A patch of protein surface that mixes oily side chains, acids and backbone groups poses a chemical problem: a binder has to cover the first while leaving the others with partners or with water. Here the target is a hydrolase from Bacillales, and the binder is a nanobody, numbered sequentially along its chain rather than by an antibody scheme. All structures and binding outcomes below are computed, and no experiment backs them.

Target sequence: MGFDILLYGKDNTIVEFYELNQSLHNEIFNANKLWRSYQELRKMSEYYRTDEEYIGSSLINLIEDLKKYKMFISKNKQVEYQEFIDKISNPQIFKISVGSD

Starting nanobody: EVQLQASGGGFVQPGGSLRLSCAASGYLSSVLTIGWFRQAPGKEREFVSAIFVENPDLTYYADSVKGRFTISRDNSKNTVYLQMNSLRAEDTATYYCAPQRRLRRLRNPRSYDYWGQGTQVTVSS

Folding the sequences together gives this model.
């Protein structure tokens, strides 16, 4: 099972469903605690309890957080991590929501 | 409230095909996704496929059925279909469809609270 994200276009239409797998989530939010300095990124840290919405400036800032944080991602996760950035950076995407469990 | 009824199960030989139907009694406007799940005796209920009601091009499958099963929705009807091709003995199970009103965990049966009656699919030579 995954960390489920809905991607919305203009007019609140559902454009895509994206599953961030647990191994990538663990790679981002591991015990080194560097992610805590990233205001929008840190909001996604709870794999089972995250309930967040990113729109407008918060989505822009999340994308910037992810780009800055990429240097801390291990080599074997870099491609998958970049694919996540690319997915939510699509200009058709205006909002993302992360469901809670 | 919406109720979902699965139908179309039956007895089929390996390599055969069946088409299951999930008919809604009621309005689907509050439903985010419709998921198909299956349960063989002595096993846990497992994810098969899901479709987003307001964007039926968004479809998802368990790895074990990709390329063999196709989920679809008739735009003019309150019915979701599961076309099952190239059936195998391990596809034998009771098949259920269920609604999800908001995104939780698409593939987790625990995130689907309402379960109608299932339809039996038996694949045997």
């Amino acid at each position: 099972m995954g960390f489920d994200i809905l991607l919305y276009g203009k007019d609140n239409t559902i454009v895509e469903f994206y599953e961030l797998n647990q191994s990538l989530h663990n790679e981002i939010f591991n015990a080194n605690k560097l992610w805590r300095s990233y205001q929008e990124l840190r909001k996604m840290s709870e794999y089972y309890r995250t309930d967040e919405e990113y729109i407008g400036s918060s989505l822009i800032n999340l994308i910037e957080d992810l780009k800055k944080y990429k240097m801390f991602i291990s080599k074997n996760k870099q491609v998958e991590y970049q694919e996540f950035i690319d997915k939510i950076s699509n200009p058709q995407i205006f909002k993302i929501s992360v469901g809670s469990d | 409230e919406v109720q979902l009824q699965a139908s179309g199960g039956g007895f089929v030989q390996p390599g055969g095909s069946l088409r299951l139907s999930c008919a809604a009694s009621g309005y689907l406007s509050s439903v985010l996704t419709i998921g198909w799940f299956r349960q063989a005796p002595g096993k846990e209920r497992e994810f098969v496929s899901a479709i987003f009601v307001e964007n039926p091009d968004l479809t998802y499958y368990a790895d074990s059925v990709k390329g063999r099963f196709t989920i679809s929705r008739d735009n003019s009807k309150n019915t979701v279909y599961l076309q099952m091709n190239s059936l195998r003995a391990e596809d034998t199970a009771t098949y259920y469809c269920a609604p999800q009103r908001r995104l939780r965990r698409l593939r987790n049966p625990r995130s689907y609270d309402y379960w109608g009656q299932g339809t039996q699919v038996t694949v045997s030579s």

The target's strands present hydrophobic L6 and F17 along with acidic D4, E16 and E19, while its loops supply M1, G2, I14, S100 and D101. The nanobody approaches mainly with its CDR2 and CDR3 loops. Each variant is built from, and compared with, the best design so far, which we call the working design.

We begin with F to D at position 52, in CDR2. As far as predicted binding goes, this swap is strongly detrimental. The binder's F52 rests against target L6 and F17, and with aspartate no reliable pose emerges. A small charged group is probably a poor cover for two hydrophobic side chains.

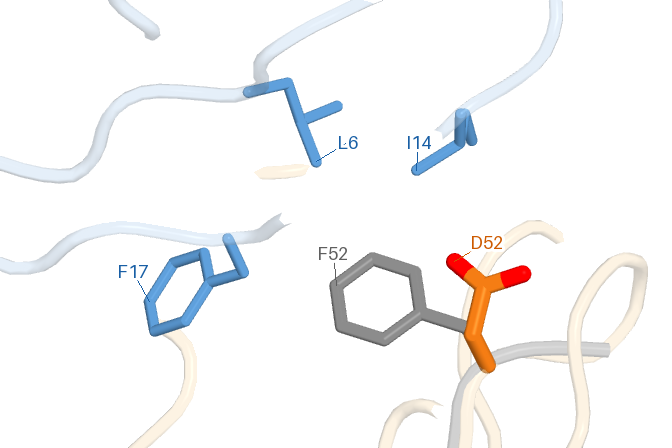
F to D at position 52 near target L6, I14 and F17, overlaid on the earlier pose, with the old side chain gray, the new one orange and the target blue. The close-ups each come from a single predicted structure, whose polar contacts are dashed; the text counts only contacts that most of the models share.

Carrying L to G at position 103, in CDR3, the modelled complex appears less stable than the working design. The leucine lies against target D4, I5, L6 and F17. Glycine has no side chain to fill that space, which may be why the binder's placement becomes uncertain.

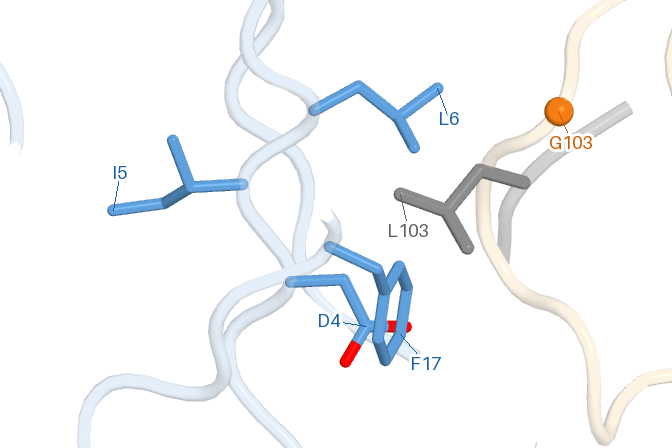
L to G at position 103, with target D4, I5, L6 and F17.

The variant with L to S at position 103 is predicted to perform worse against the target than the working design. Again there is no dependable pose. Serine is short and polar, so it presumably cannot replace leucine's hydrophobic contact.

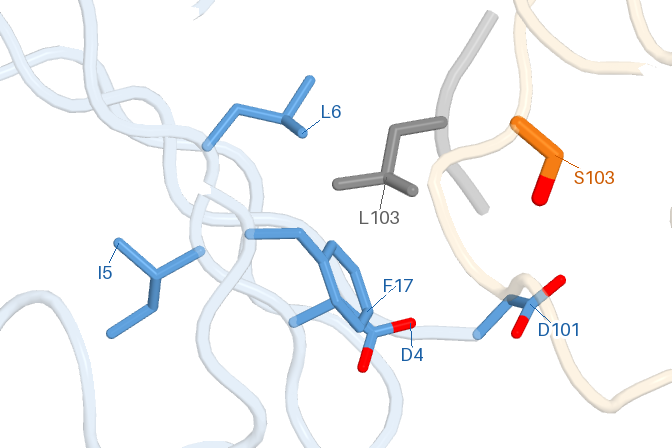
L to S at position 103, with target D4, L6, F17 and D101.

After L to R at position 103, the computed affinity is lower, and the pose is unresolved. Arginine is long enough to fill the space and there are target acids nearby, but a charge apparently suits this spot less well than a compact hydrocarbon.

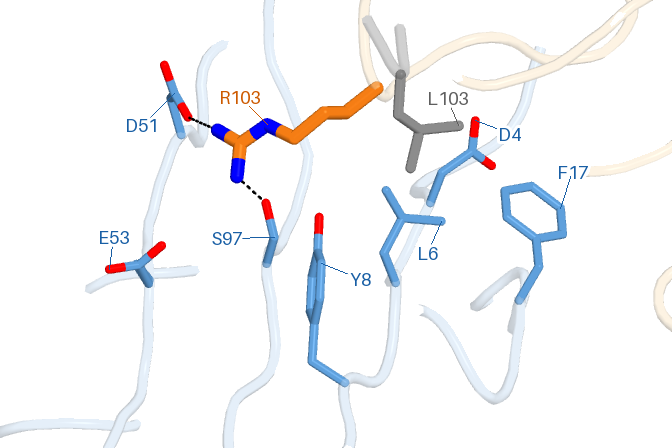
L to R at position 103, with target D4, L6, F17 and D51.

With R to I at position 104, predicted binding is roughly maintained. The arginine only grazes target D4, S100 and D101, whereas isoleucine sits against D101. The binder's R105 gains salt bridges to target D4 and E19 and exchanges a hydrogen bond to the backbone of Y47 for one to M1, while binder L103 loses target I5. These shifts seem to cancel, and the swap is not kept.

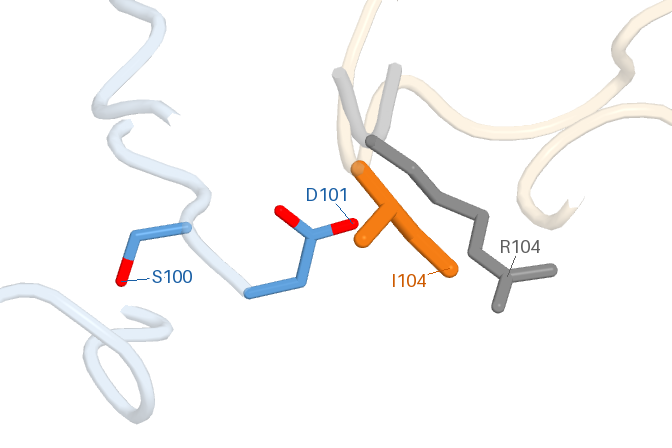
R to I at position 104, beside target S100 and D101.

With L to M at position 106 in place, the binder is expected to underperform the working design. L106 hydrogen-bonds through its backbone to target D4 and leans on target F17; methionine yields no trustworthy pose. Both residues are hydrophobic, so leucine's branched shape may matter.

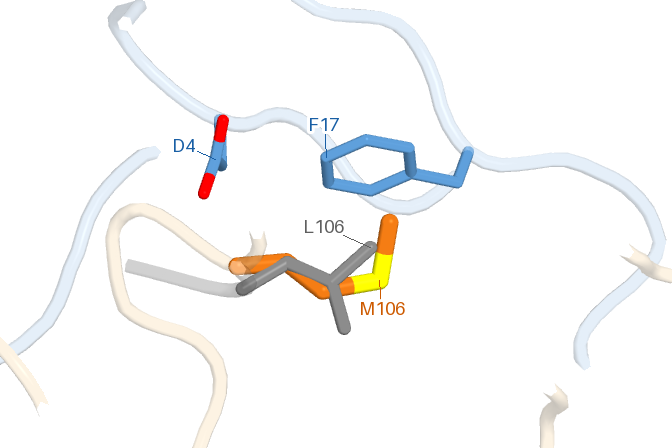
L to M at position 106, with target D4 and F17.

Back in CDR2, L to F at position 58 is highly detrimental to modelled binding. The leucine lies along target I14, V15 and E16, and the variant cannot be placed with confidence. A rigid ring may be hard to accommodate with the loop as it stands.

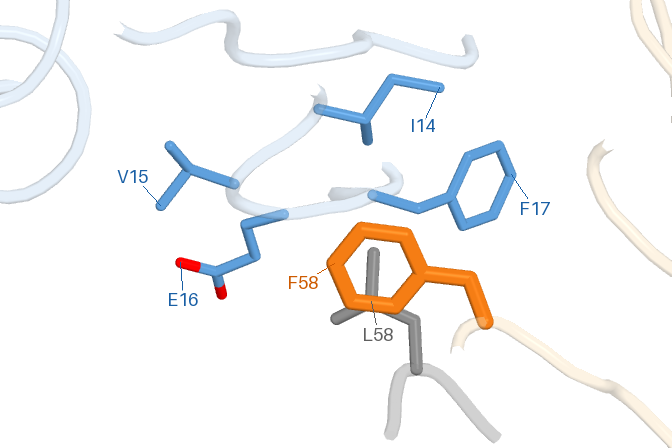
L to F at position 58, along target I14 to F17.

Carrying R to Y at position 107, the complex appears less stable in the prediction. The arginine touches target M1 and forms a salt bridge with target E19. Tyrosine cannot pair charges, a likely reason why no convincing pose remains.

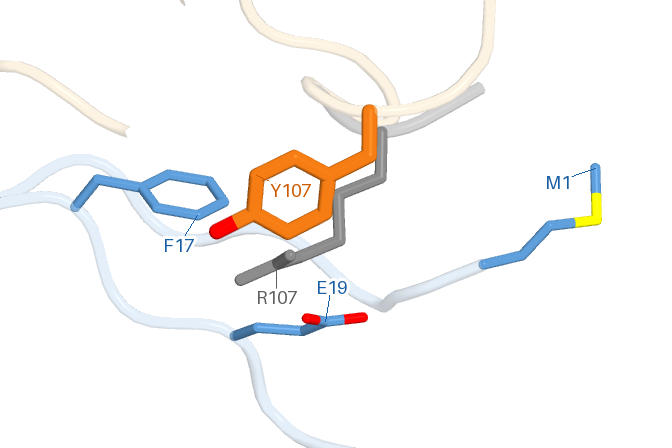
R to Y at position 107, with target M1, F17 and E19.

The variant with R to S at position 105 is predicted to perform better than the working design. The arginine hydrogen-bonds to the backbones of target G2 and Y47 and rests on Y47; serine retains only the bond to G2. However, the binder's R104 now makes a backbone-to-backbone hydrogen bond with target S100 and a salt bridge with target D101. The smaller residue plausibly lets its neighbour settle in, and S105 joins the working design.

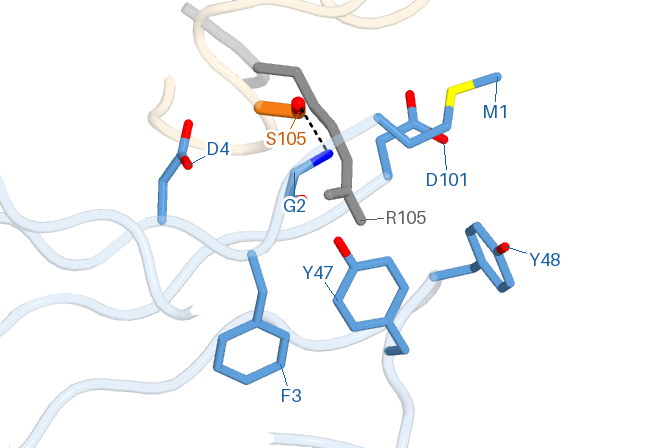
R to S at position 105, with target M1, G2, Y47 and D101.

The next variant combines N to I at position 55, L to Y at position 103 and S to W at position 105. Its computed affinity is much lower. The originals bond to the backbone of target I14, cover target D4 to L6, and bond to the backbone of target G2, respectively. No credible pose survives; crowding in CDR3 is possible, but blame cannot be assigned to one swap.

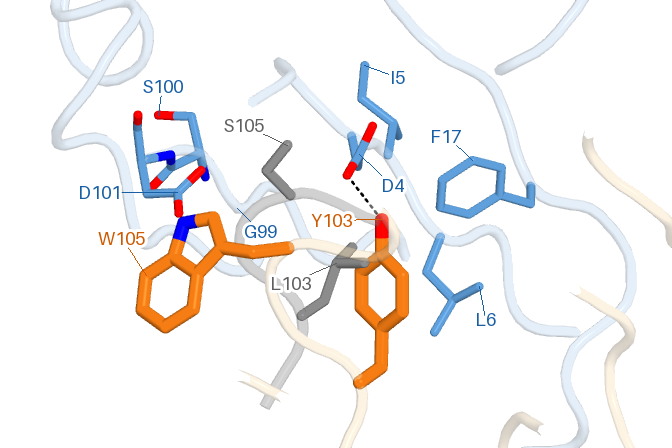
L to Y at position 103 and S to W at position 105, with target D4, L6, F17 and D101.

With L to Y at position 58, S to F at position 105 and N to D at position 108 applied together, predicted binding is sharply reduced. In the working design L58 touches target I14 and E16, S105 bonds to target G2, and N108 touches target M1 and bonds to the backbone of target D101. The variant has no settled pose, so the effects of two rings and a new charge cannot be separated.

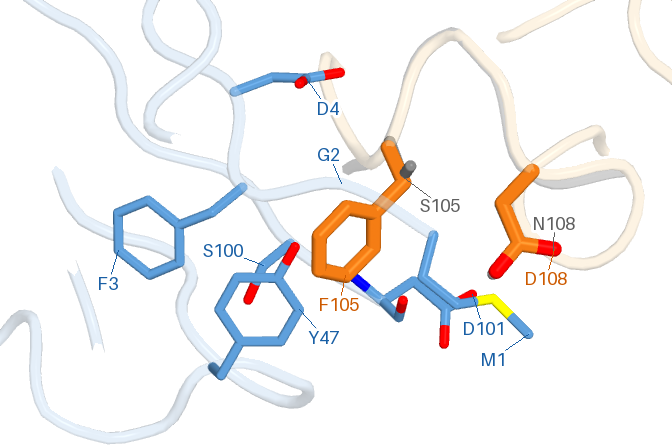
S to F at position 105 and N to D at position 108, overlaid on the earlier pose near target M1, G2 and D101.

With T to A at position 33, in CDR1, the binder is predicted to outbind the working design by a wide margin. Neither residue makes lasting contact with the target, yet the binder's L103 now also reaches target S97, V98 and G99. The effect appears indirect, perhaps through giving CDR3 room to shift. A33 is carried forward.

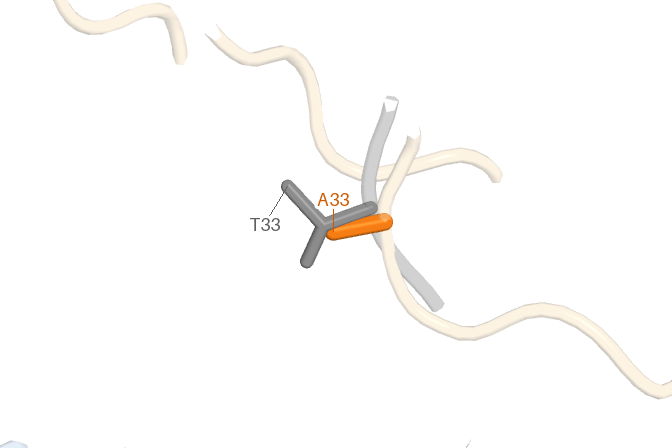
T to A at position 33, with no target residue close enough to draw.

For predicted binding, R to G at position 104 is very detrimental. Glycine keeps the backbone bond to target S100 but loses both the packing and the salt bridge with target D101. Since isoleucine was tolerated before R104 had that bridge, the cost may lie in lost side-chain contact and added flexibility as well as in charge.

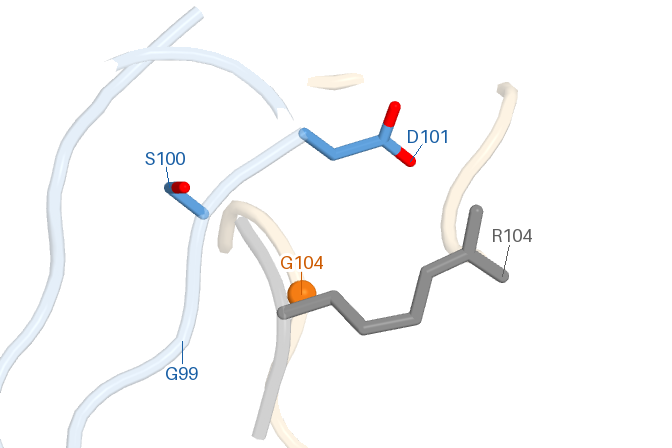
R to G at position 104, with target G99, S100 and D101.

Carrying L to Y at position 58 alone, the modelled complex appears far less stable. Leucine touches target E16; tyrosine instead lies on target V15 and hydrogen-bonds to its backbone, while binder F52 picks up target I14. These contacts do not explain so large a drop.

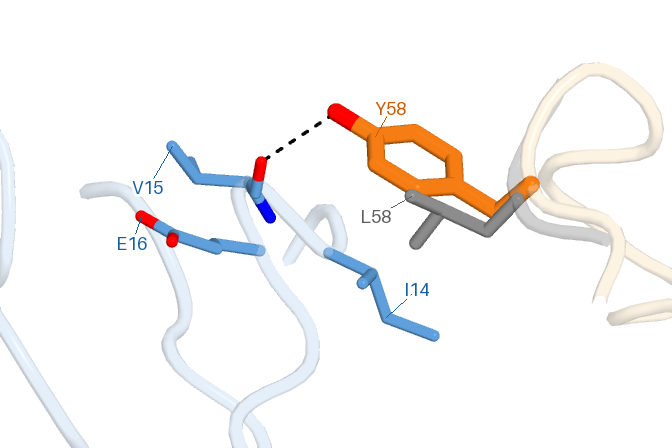
L to Y at position 58, with target I14, V15 and E16.

The variant with only N to D at position 108 is predicted to perform worse than the working design. Both residues touch target M1, but the hydrogen bond moves from the backbone of target D101 to that of M1. In this setting the exchange seems unfavorable, possibly because it adds negative charge near an acid.

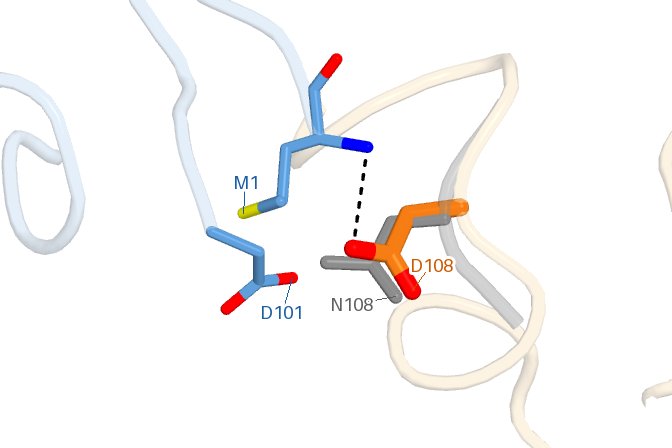
N to D at position 108, with target M1 and D101.

After L to Y at position 58, R to G at position 104 and S to G at position 105, the expected affinity is far lower. No firm pose shows what becomes of their contacts with target E16, S100, D101 and G2. The first two swaps are each costly alone, so we learn little about glycine at 105.

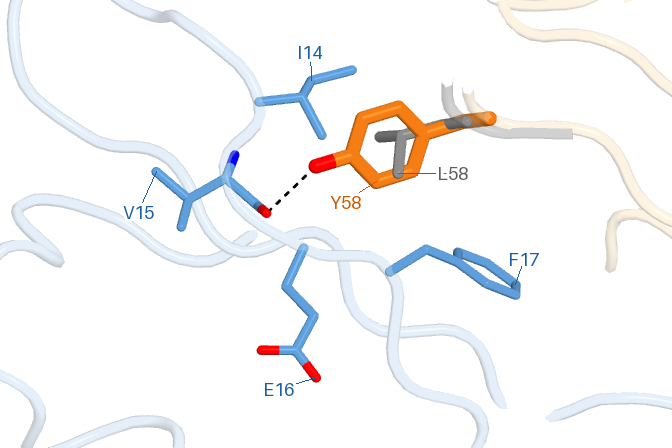
L to Y at position 58 in this triple variant, along target I14 to F17.

With L to K at position 58, L to V at position 103 and R to L at position 104, modelled binding is greatly reduced, and the pose is in doubt. Lysine brings a charge to the contact with target E16, valine shortens a side chain that spans target D4 to L6 and S97 to G99, and leucine cannot form the salt bridge with target D101. Any of these could contribute.

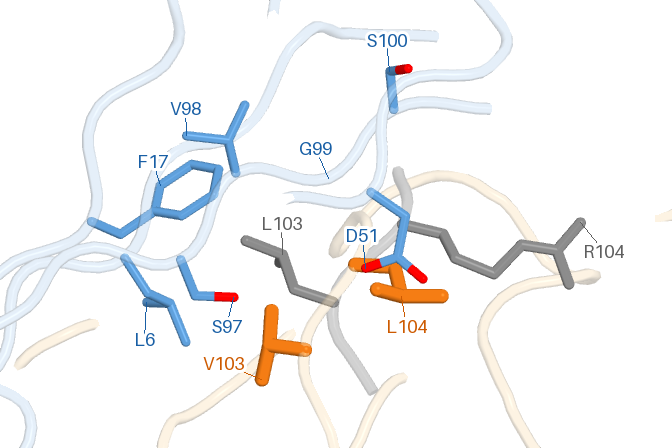
L to V at position 103 and R to L at position 104, with target L6, F17 and S97 to S100.

With L to D at position 58 in place, the binder is predicted to fall far short of the working design. It has no well-defined pose. Aspartate puts an acid where leucine touches target E16, so charge repulsion is a reasonable suspect.

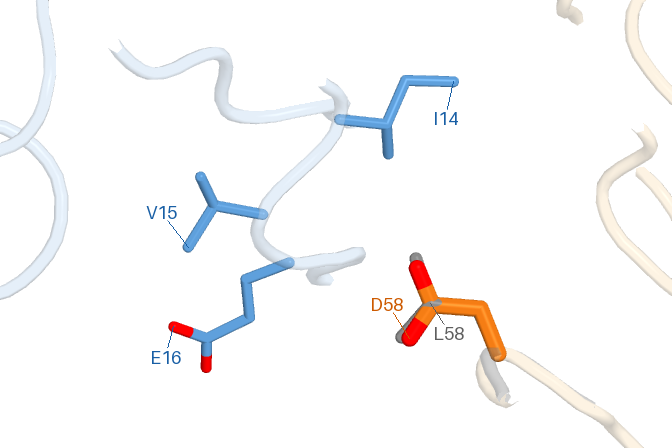
L to D at position 58, overlaid on the earlier pose beside target I14, V15 and E16.

Now take P to N at position 56, L to Y at position 58 and N to D at position 108. As far as predicted binding goes, the combination is beneficial. P56 has no consistent target contact, but N56 touches target T13 and hydrogen-bonds to the backbone of I14. Y58 extends leucine's contact with target E16 to the whole stretch from I14 to F17 and bonds to the backbone of F17. D108 again bonds to target M1 in place of D101.

Nearby, the binder's N55 moves its hydrogen bond from target I14 to N12, and binder F52 and N55 both pack against I14. Y58 and D108 are each unfavorable alone, so replacing the rigid proline may let CDR2 rearrange around the tyrosine. N56 is never tested alone, however, and the credit belongs to the set. All three swaps are kept.

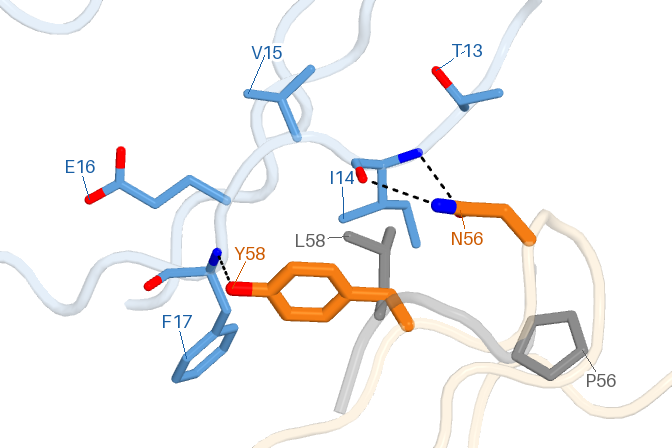
P to N at position 56 and L to Y at position 58 along target T13 to F17, with the old binder overlaid on the new pose.

This is the best design overall, carrying A33, N56, Y58, S105 and D108. Its interface is modelled with confidence, and it is predicted to bind far better than the start.

Final nanobody: EVQLQASGGGFVQPGGSLRLSCAASGYLSSVLAIGWFRQAPGKEREFVSAIFVENNDYTYYADSVKGRFTISRDNSKNTVYLQMNSLRAEDTATYYCAPQRRLRSLRDPRSYDYWGQGTQVTVSS

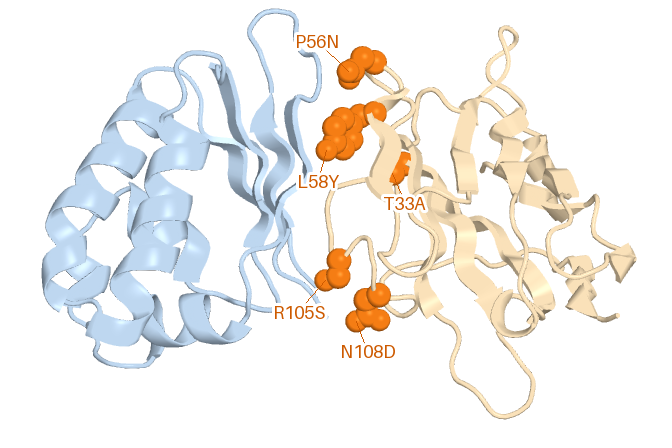
The whole final complex, with the target pale blue, the binder pale orange and the changed side chains as orange spheres.

For this target, the predictions favor a hydrophobic centre: binder F52 on target L6 and I14, L103 between target D4 to L6 and S97 to G99, and L106 and Y60 on target F17. Around it they favor arginines facing acids, with binder R102, R104 and R107 paired to target D51, D101 and E19. Binder N55, N56, Y58, S105 and D108 supply hydrogen bonds to the target's backbone, and small residues are preferred at 33 and 105.

They disfavor an acid at 52 or 58, a tiny or charged residue at 103, glycine at 104, methionine at 106 and tyrosine at 107. An aromatic ring at 58 or an aspartate at 108 is disfavored as a lone swap; tyrosine and aspartate at those positions are favored only together with N56.